# Mutations in a minibinder against a bacterial nucleotidyl transferase domain protein

The target was a bacterial polymerase nucleotidyl transferase domain-containing protein.

Target sequence: MQRDEILSILREHQLELDTLGVSSLALFGSVARGDAGPESDIDILVDFARPVGLFEFVQLQMRLEALLGRRIDLVTLDAIRDTMRKHILSEAMYAT

Starting minibinder: DPVVRHILGQVGDELARDLPAIRRLPPAERRFMFRQAARIAARFFKYNGVKSRVRVLQRPDGTIVIRAKVTDASGRITYYAFELR

Modelled complex:
Amino acid sequence: MQRDEILSILREHQLELDTLGVSSLALFGSVARGDAGPESDIDILVDFARPVGLFEFVQLQMRLEALLGRRIDLVTLDAIRDTMRKHILSEAMYAT
Amino acid sequence: DPVVRHILGQVGDELARDLPAIRRLPPAERRFMFRQAARIAARFFKYNGVKSRVRVLQRPDGTIVIRAKVTDASGRITYYAFELR
């Protein structure tokens, strides 16, 4: 499953993802760069519309894994130092 | 280390928001959620270039602790803890 197919699936389910608290989703890392193998984890950057608890974070991760059929590394920018934030944002490809 | 404390604080806040419900879970489901919290913290450490091993523990008195073993480039180990009530 290549980058554009992943983005299409995420866009197709945007209303459901909104109910899970998502404000925006983006791909980054090897999948966004186009150099991921078929078994690579998918790096996903999420921005939530409100603070979330552990159940909500895990629920979103599990739902994304079910939709995409691959393991997901779900992250928020708040937990990332500034230099790495700029790197992630420079390669980010937004679904929403 | 400010990045380590920030990450533990953020995951701790997420865990704390659901803590009453997590405490009521059957033991196997509660352990699953602790593993997820540890995995989330370790992932954020990874993206920040921090070598770590993370665990979430429940002490006999009910206190929940996120514990991180952080290893620097020289191999020196520092332990961090974030406690929840």
């Amino acid at each position: 499953m290549q980058r554009d197919e992943i983005l299409s699936i995420l866009r197709e389910h945007q209303l459901e993802l909104d109910t899970l608290g998502v404000s925006s989703l983006a791909l980054f890392g090897s999948v966004a760069r186009g150099d991921a193998g078929p078994e690579s984890d998918i790096d996903i950057l999420v921005d939530f519309a409100r603070p979330v608890g552990l159940f909500e974070f895990v629920q979103l991760q599990m739902r994304l894994e079910a939709l995409l059929g691959r393991r997901i590394d779900l992250v928020t920018l708040d937990a990332i130092r500034d230099t790495m934030r700029k790197h992630i944002l420079s390669e980010a490809m937004y679904a929403t | 280390d400010p990045v380590v404390r920030h990450i533990l604080g953020q995951v701790g806040d997420e865990l704390a928001r659901d803590l009453p419900a997590i405490r009521r879970l059957p033991p196997a489901e509660r352990r699953f959620m602790f593993r997820q919290a540890a995995r989330i913290a370790a992932r954020f450490f990874k993206y920040n270039g921090v070598k770590s091993r993370v665990r979430v523990l429940q002490r006999p008195d009910g206190t929940i602790v996120i514990r991180a073993k952080v290893t620097d480039a020289s191999g020196r180990i520092t332990y961090y803890a974030f406690e929840l009530r």

Every structure and binding outcome described here was predicted computationally, and none was measured.

## F44V

The first mutation was F44V, and predicted binding worsened. In the binder's second helix, F44 had rested against target V75 and A79, whereas valine reached only A79. Binder Q10 and R17 also lost hydrogen bonds, although Q10 found another. Valine was probably too short for this patch, and the starting sequence remained the working design.

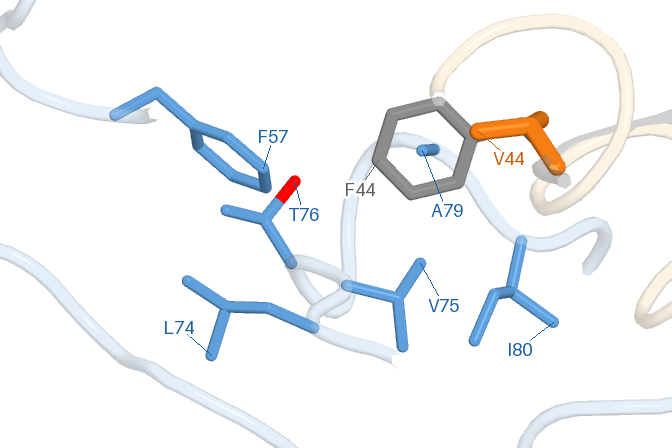
F44V, with the old side chain in gray, the new one in orange and target residues, including V75 and A79, in blue. These views use one predicted model apiece and draw its polar contacts as dashes; only those that persist from model to model count as bonds in the text.

## R17K

The R17K variant was modelled as neither a stronger nor a weaker binder than the working design. R17, in the first helix, had hydrogen-bonded to the backbone of target V52. Lysine bonded to the backbone of target P51 instead and stayed against G53. One long cation apparently substituted for another, and arginine was retained.

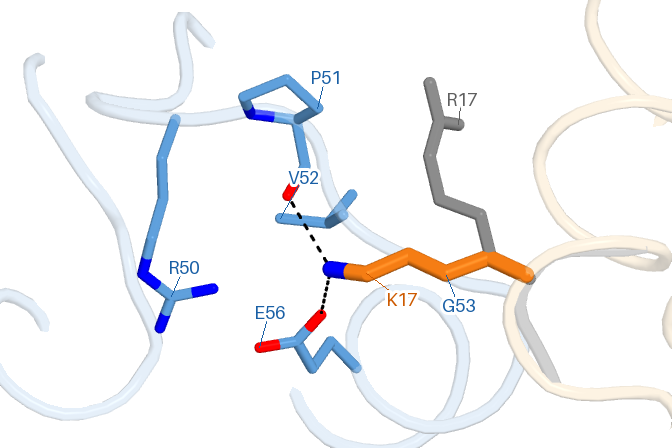
R17K beside target P51, V52 and G53.

## N48I

With N48I, predicted binding came out far weaker than for the working design. N48, in the second helix, had hydrogen-bonded to the backbone of target A79 and R81. The variant could not be placed reliably on the target, so its contacts are unknown, but losing an amide suited to exposed backbone is a plausible cause. Asparagine stayed.

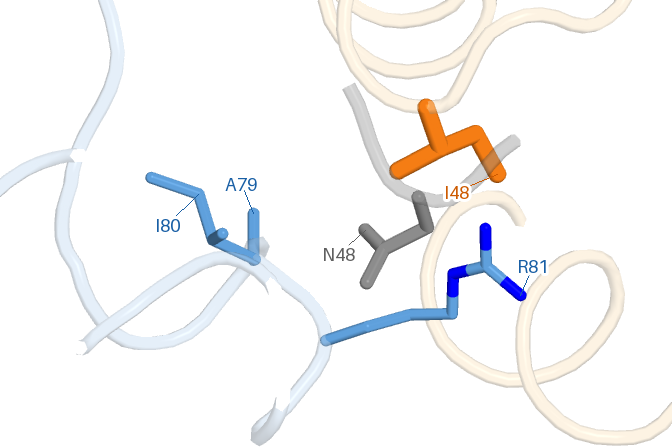
N48I with target A79, I80 and R81.

## V3I

For V3I, the prediction was that binding improved. Both side chains, near the start of the first helix, lay against target R81. Nearby, binder H6 gained a hydrogen bond to target D78 and contact with A79, which binder Q10 no longer touched. The extra carbon may have covered the arginine's aliphatic stem better. This variant became the working design.

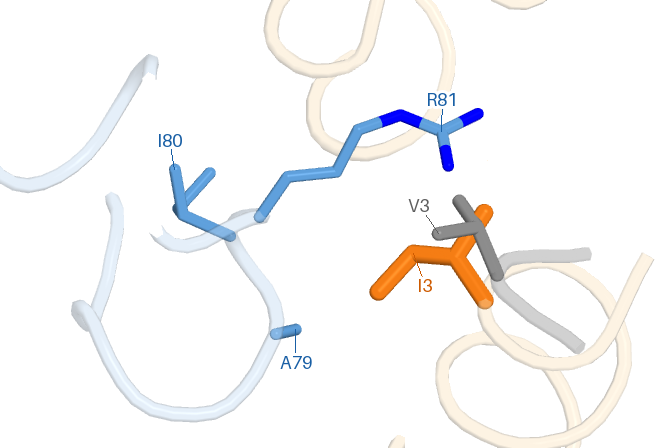
V3I near target A79, I80 and R81.

## R17A

Built from the new working design, the R17A variant was predicted to bind about equally well. Alanine gave up the hydrogen bond to the backbone of target V52 and only grazed G53. Removing most of the side chain with so little effect suggested that arginine contributed little along this loop. The mutation was not kept.

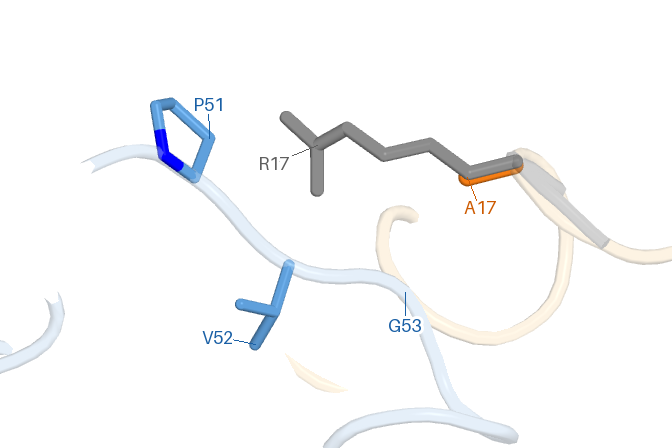
R17A alongside target P51, V52 and G53.

## E14F and F44L

With E14F and F44L together, computed binding came out level with the working design. In the first helix, F14 preserved the main-chain hydrogen bond to target L54 and extended its contacts from G53 to V52, L54 and F57. Binder L44 held target V75 and A79 but lost T76 and I80, which F44 touched in this background. A gain may have offset a loss, or both mutations may have been neutral. Neither was carried forward.

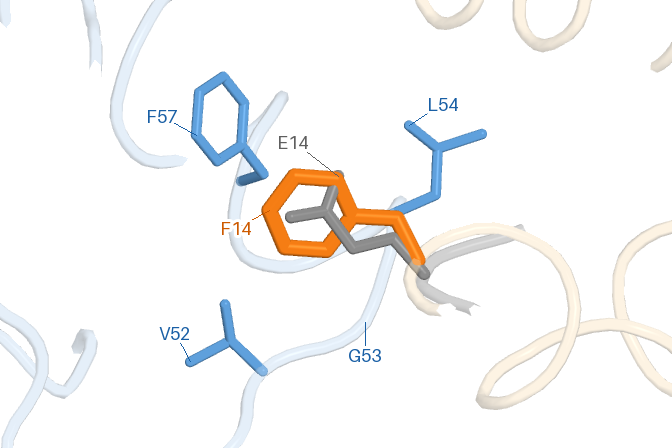
E14F among target V52, G53, L54 and F57.

## Q10S

In the case of Q10S, predicted binding held. Glutamine in the first helix had hydrogen-bonded to target T76, and serine bonded to target D78 instead, while binder H6 lost some of its contact with that aspartate. This looked like an even exchange of polar partners, and Q10 remained.

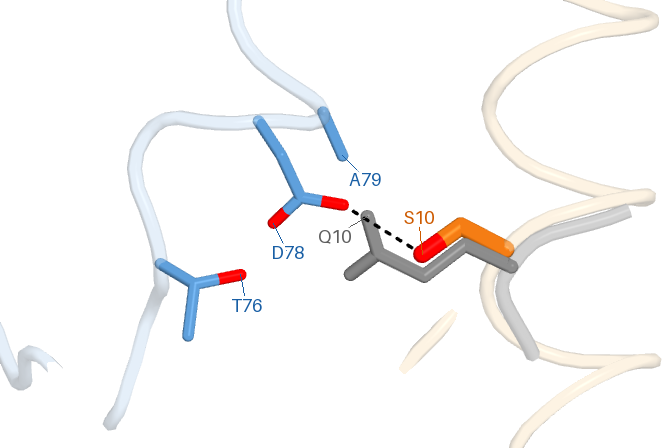
Q10S with target T76, D78 and A79.

## I22Y

The I22Y variant was predicted to be a far weaker binder than the working design and was dropped. I22, late in the first helix, had touched target F55. Tyrosine reached L54 as well, but binder H6 and Q10 lost hydrogen bonds to target D78 and T76. The bulky ring may have disturbed the seating of the helix, though similar losses were tolerated in Q10S and do not explain so large a penalty.

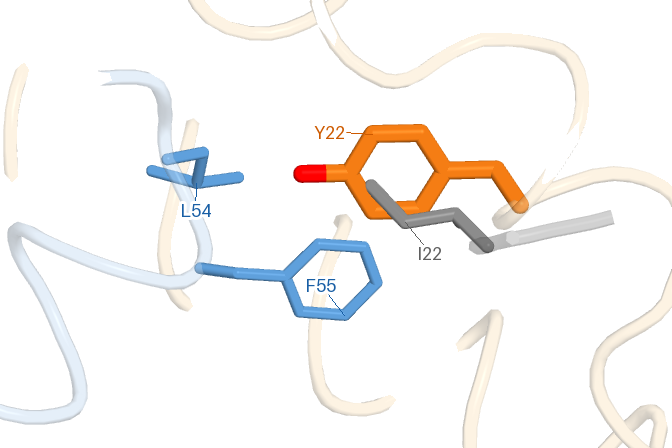
I22Y next to target L54 and F55.

## Y47L

With Y47L, modelled binding came out about equal to that of the working design. Y47, in the second helix, had contacted target F28 and V75 and hydrogen-bonded to D43. Leucine lay against target V75 and I80, and the salt bridge from binder K46 to target D73 disappeared. Nonpolar contact may have compensated for the polar losses. Leucine was not adopted.

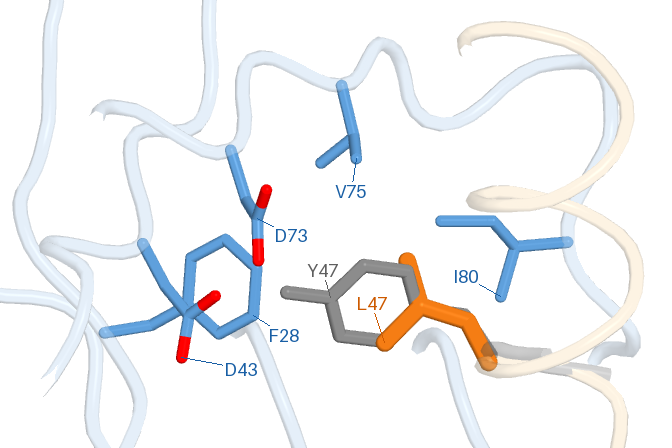
Y47L with target F28, D43, V75 and I80.

## D18M and Q36E

When D18M was paired with Q36E, predicted binding worsened sharply. D18, in the first helix, had accepted hydrogen bonds from the backbone of target L54 and F55, capping the start of a target helix. Methionine touched both residues without those bonds. In the binder's second helix, E36 stayed against target V58 and added a hydrogen bond to Q61. Either a nonpolar residue at the cap or the new charge could have been responsible, and both mutations were discarded.

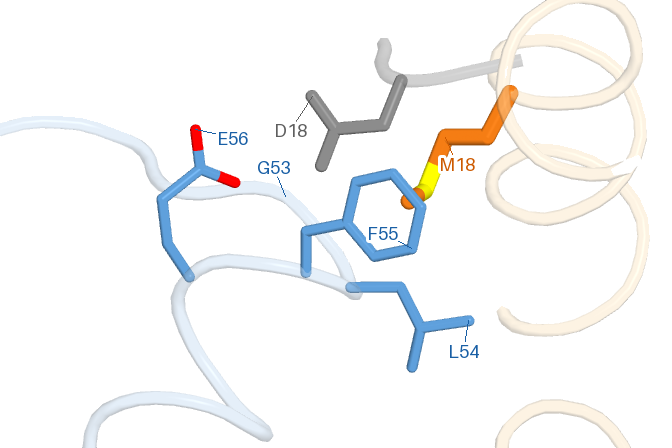
D18M beside target G53, L54 and F55.

## I40V

The I40V variant was computed to bind far more weakly than the working design. Either residue, midway along the second helix, contacted target F57, while binder R43 exchanged its hydrogen bond to the backbone of target L74 for simple contact. These changes hardly account for the size of the effect, although the missing carbon may have left a cavity beside the ring. I40 was retained.

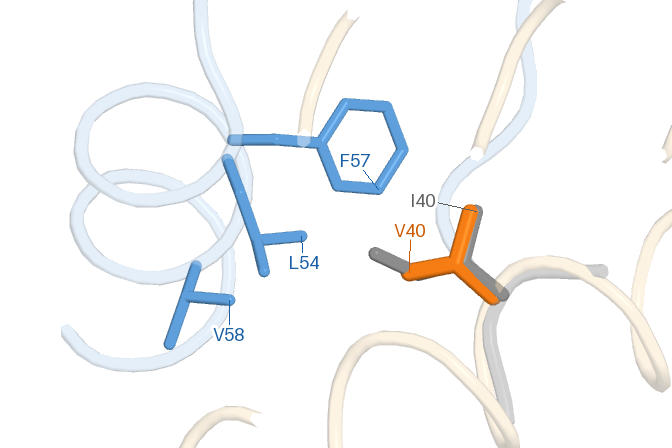
I40V with target L54, F57 and V58.

## E14L

With E14L, predicted binding came out stronger than for the working design. Glutamate had offered contact with target G53 and a main-chain hydrogen bond to L54. Leucine kept these and settled against target V52, L54 and F57, and binder F44 now reached F57 too. This hydrophobic patch probably suited leucine better than a carboxylate. Phenylalanine had reached the same residues without a net gain, but only in the company of F44L. E14L joined V3I in the working design.

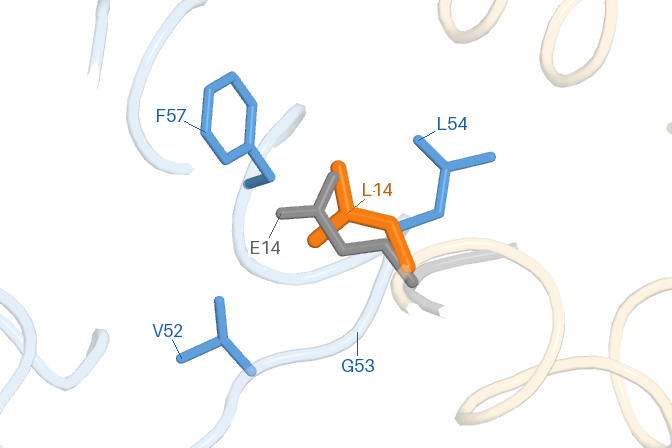
E14L among target V52, G53, L54 and F57.

## D18Y and F44Q

For D18Y with F44Q, modelled binding worsened greatly. Binder Y18 hydrogen-bonded to target E56 but no longer capped the backbone at L54 and F55. Binder Q44 traded contacts with target F57, V75 and A79 for a hydrogen bond to the T76 backbone. A polar amide probably suited that nonpolar patch poorly, although its effect could not be separated from the tyrosine's. The pair was rejected.

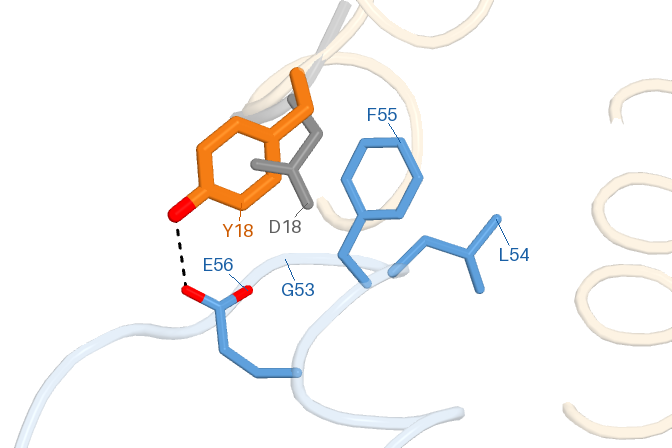
D18Y near target G53, F55 and E56.

## A21L

The A21L variant was expected to bind no more and no less strongly than the working design. Alanine in the first helix already touched target F55, and leucine found no further partner. The extra bulk seemed to be tolerated without being useful, so A21 stayed.

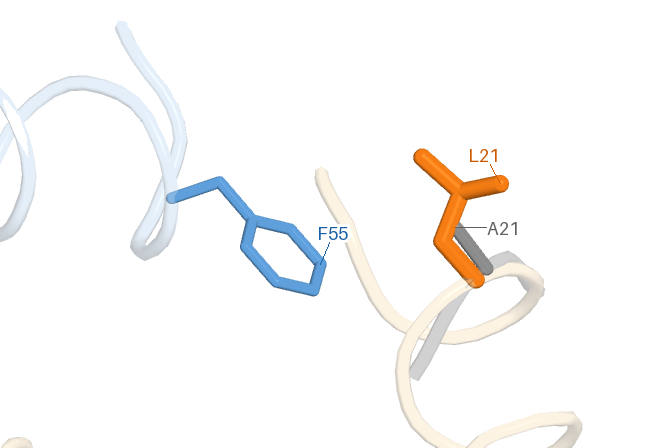
A21L beside target F55.

## R17F

With R17F, computed binding came out much the same as for the working design. Arginine by now lay against target P51 and G53, and phenylalanine added V52. Together with the lysine and alanine results, this suggested that neither charge nor size mattered much here. The working design was unchanged.

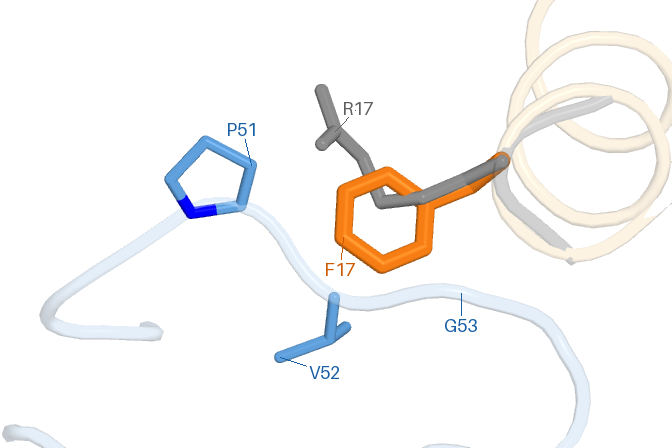
R17F alongside target P51, V52 and G53.

## R43T and Y47H

When R43T and Y47H were combined in the second helix, predicted binding improved. T43 still touched target D73 but gave up arginine's salt bridge to it, along with hydrogen bonds to target Q61 and the I72 backbone. H47 retained tyrosine's contacts with target F28 and V75, lost I80, and hydrogen-bonded to D73 as well as D43.

Further along the interface, binder F32 gained contact with target M62, and binder Q36 and R39 engaged target Q61. Histidine may have bridged the aspartates while the smaller threonine let the helix settle, but neither mutation was tested alone. Both entered the working design.

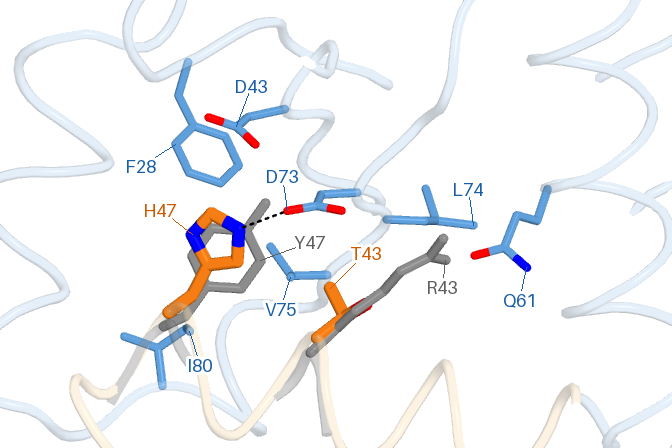
R43T and Y47H with target F28, D43, Q61, D73 and V75.

## L15M and D18H

The variant carrying L15M and D18H was predicted to be neither stronger nor weaker than the working design. In the first helix, M15 only brushed target L54, which L15 had contacted, and binder I22 lost touch with it. H18 lacked aspartate's backbone hydrogen bonds but lay against target G53, L54 and F55 and bonded to E56. The cap therefore seemed replaceable, at least in this pairing. Neither mutation was kept.

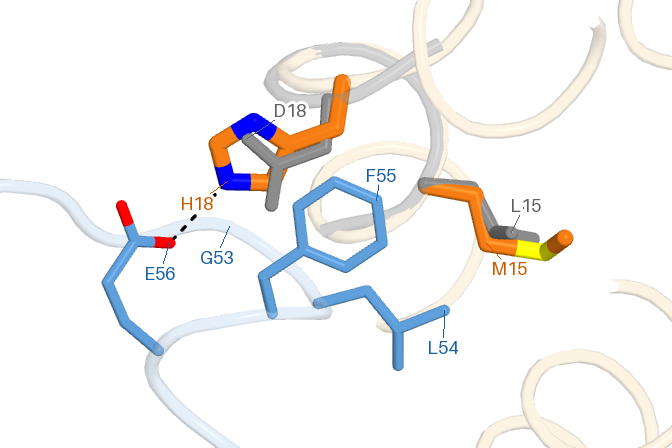
L15M and D18H around target G53, L54, F55 and E56.

## Q10R and F44L

With Q10R and F44L, modelled binding came out about equal to that of the working design. Binder Q10 had only skimmed target T76 and D78, whereas arginine formed a salt bridge with D78. Binder L44 kept target V75 and A79 but lost F57. Leucine again appeared tolerable, though the new salt bridge could have masked a cost. The pair was not adopted.

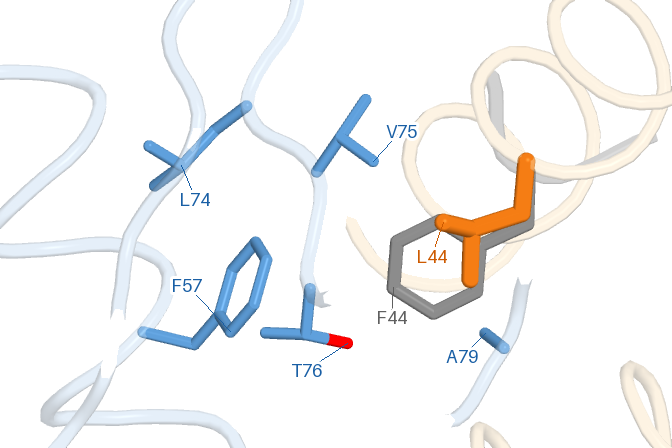
F44L with target F57, V75 and A79.

## The design carrying V3I, E14L, R43T and Y47H

The best design overall combined these four mutations. It had a confidently modelled interface and was predicted to bind far better than the starting minibinder.

Final sequence: DPIVRHILGQVGDLLARDLPAIRRLPPAERRFMFRQAARIAATFFKHNGVKSRVRVLQRPDGTIVIRAKVTDASGRITYYAFELR

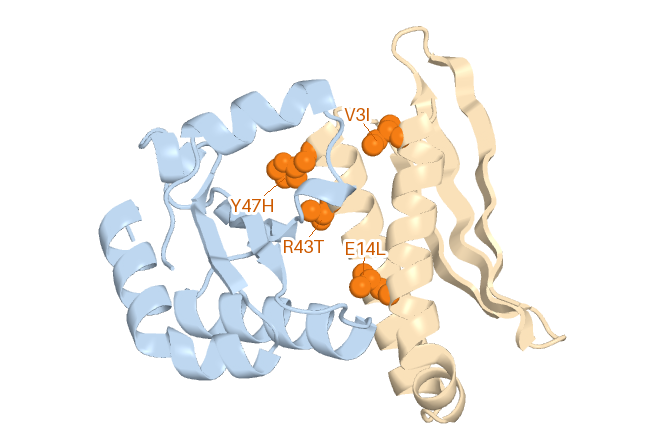
The whole final complex, with the target in pale blue, the binder in pale orange and side chains that differ from the start as orange spheres.

## What this target wants from a binder

The predictions favored closely fitted hydrophobic cover over target L54, F55, F57 and V58, supplied by binder residues including L14, I22, M33 and I40. Leucine was preferred to glutamate at position 14. Size appeared to matter as well, since tyrosine at 22 and valine at 40 each carried a large predicted penalty. Binder position 44, facing target F57, V75 and A79, favored a large nonpolar residue: valine fared worse than phenylalanine, and leucine was tolerated in paired mutations.

Around this core, the models favored isoleucine at binder position 3 against target R81, asparagine at 48 along the backbone of target A79 and R81, and the binder pair T43 and H47 by target D43 and D73. At binder position 18, aspartate capped the target helix and histidine appeared acceptable, while methionine and tyrosine occurred only in pairs predicted to bind far more weakly.

Binder positions 10, 17 and 21 accepted the substitutions tried without predicted gain, so an added contact was not enough in itself. The predictions argued most clearly against an aromatic tyrosine at 22, a shorter side chain at 40, and a nonpolar replacement for the amide at 48.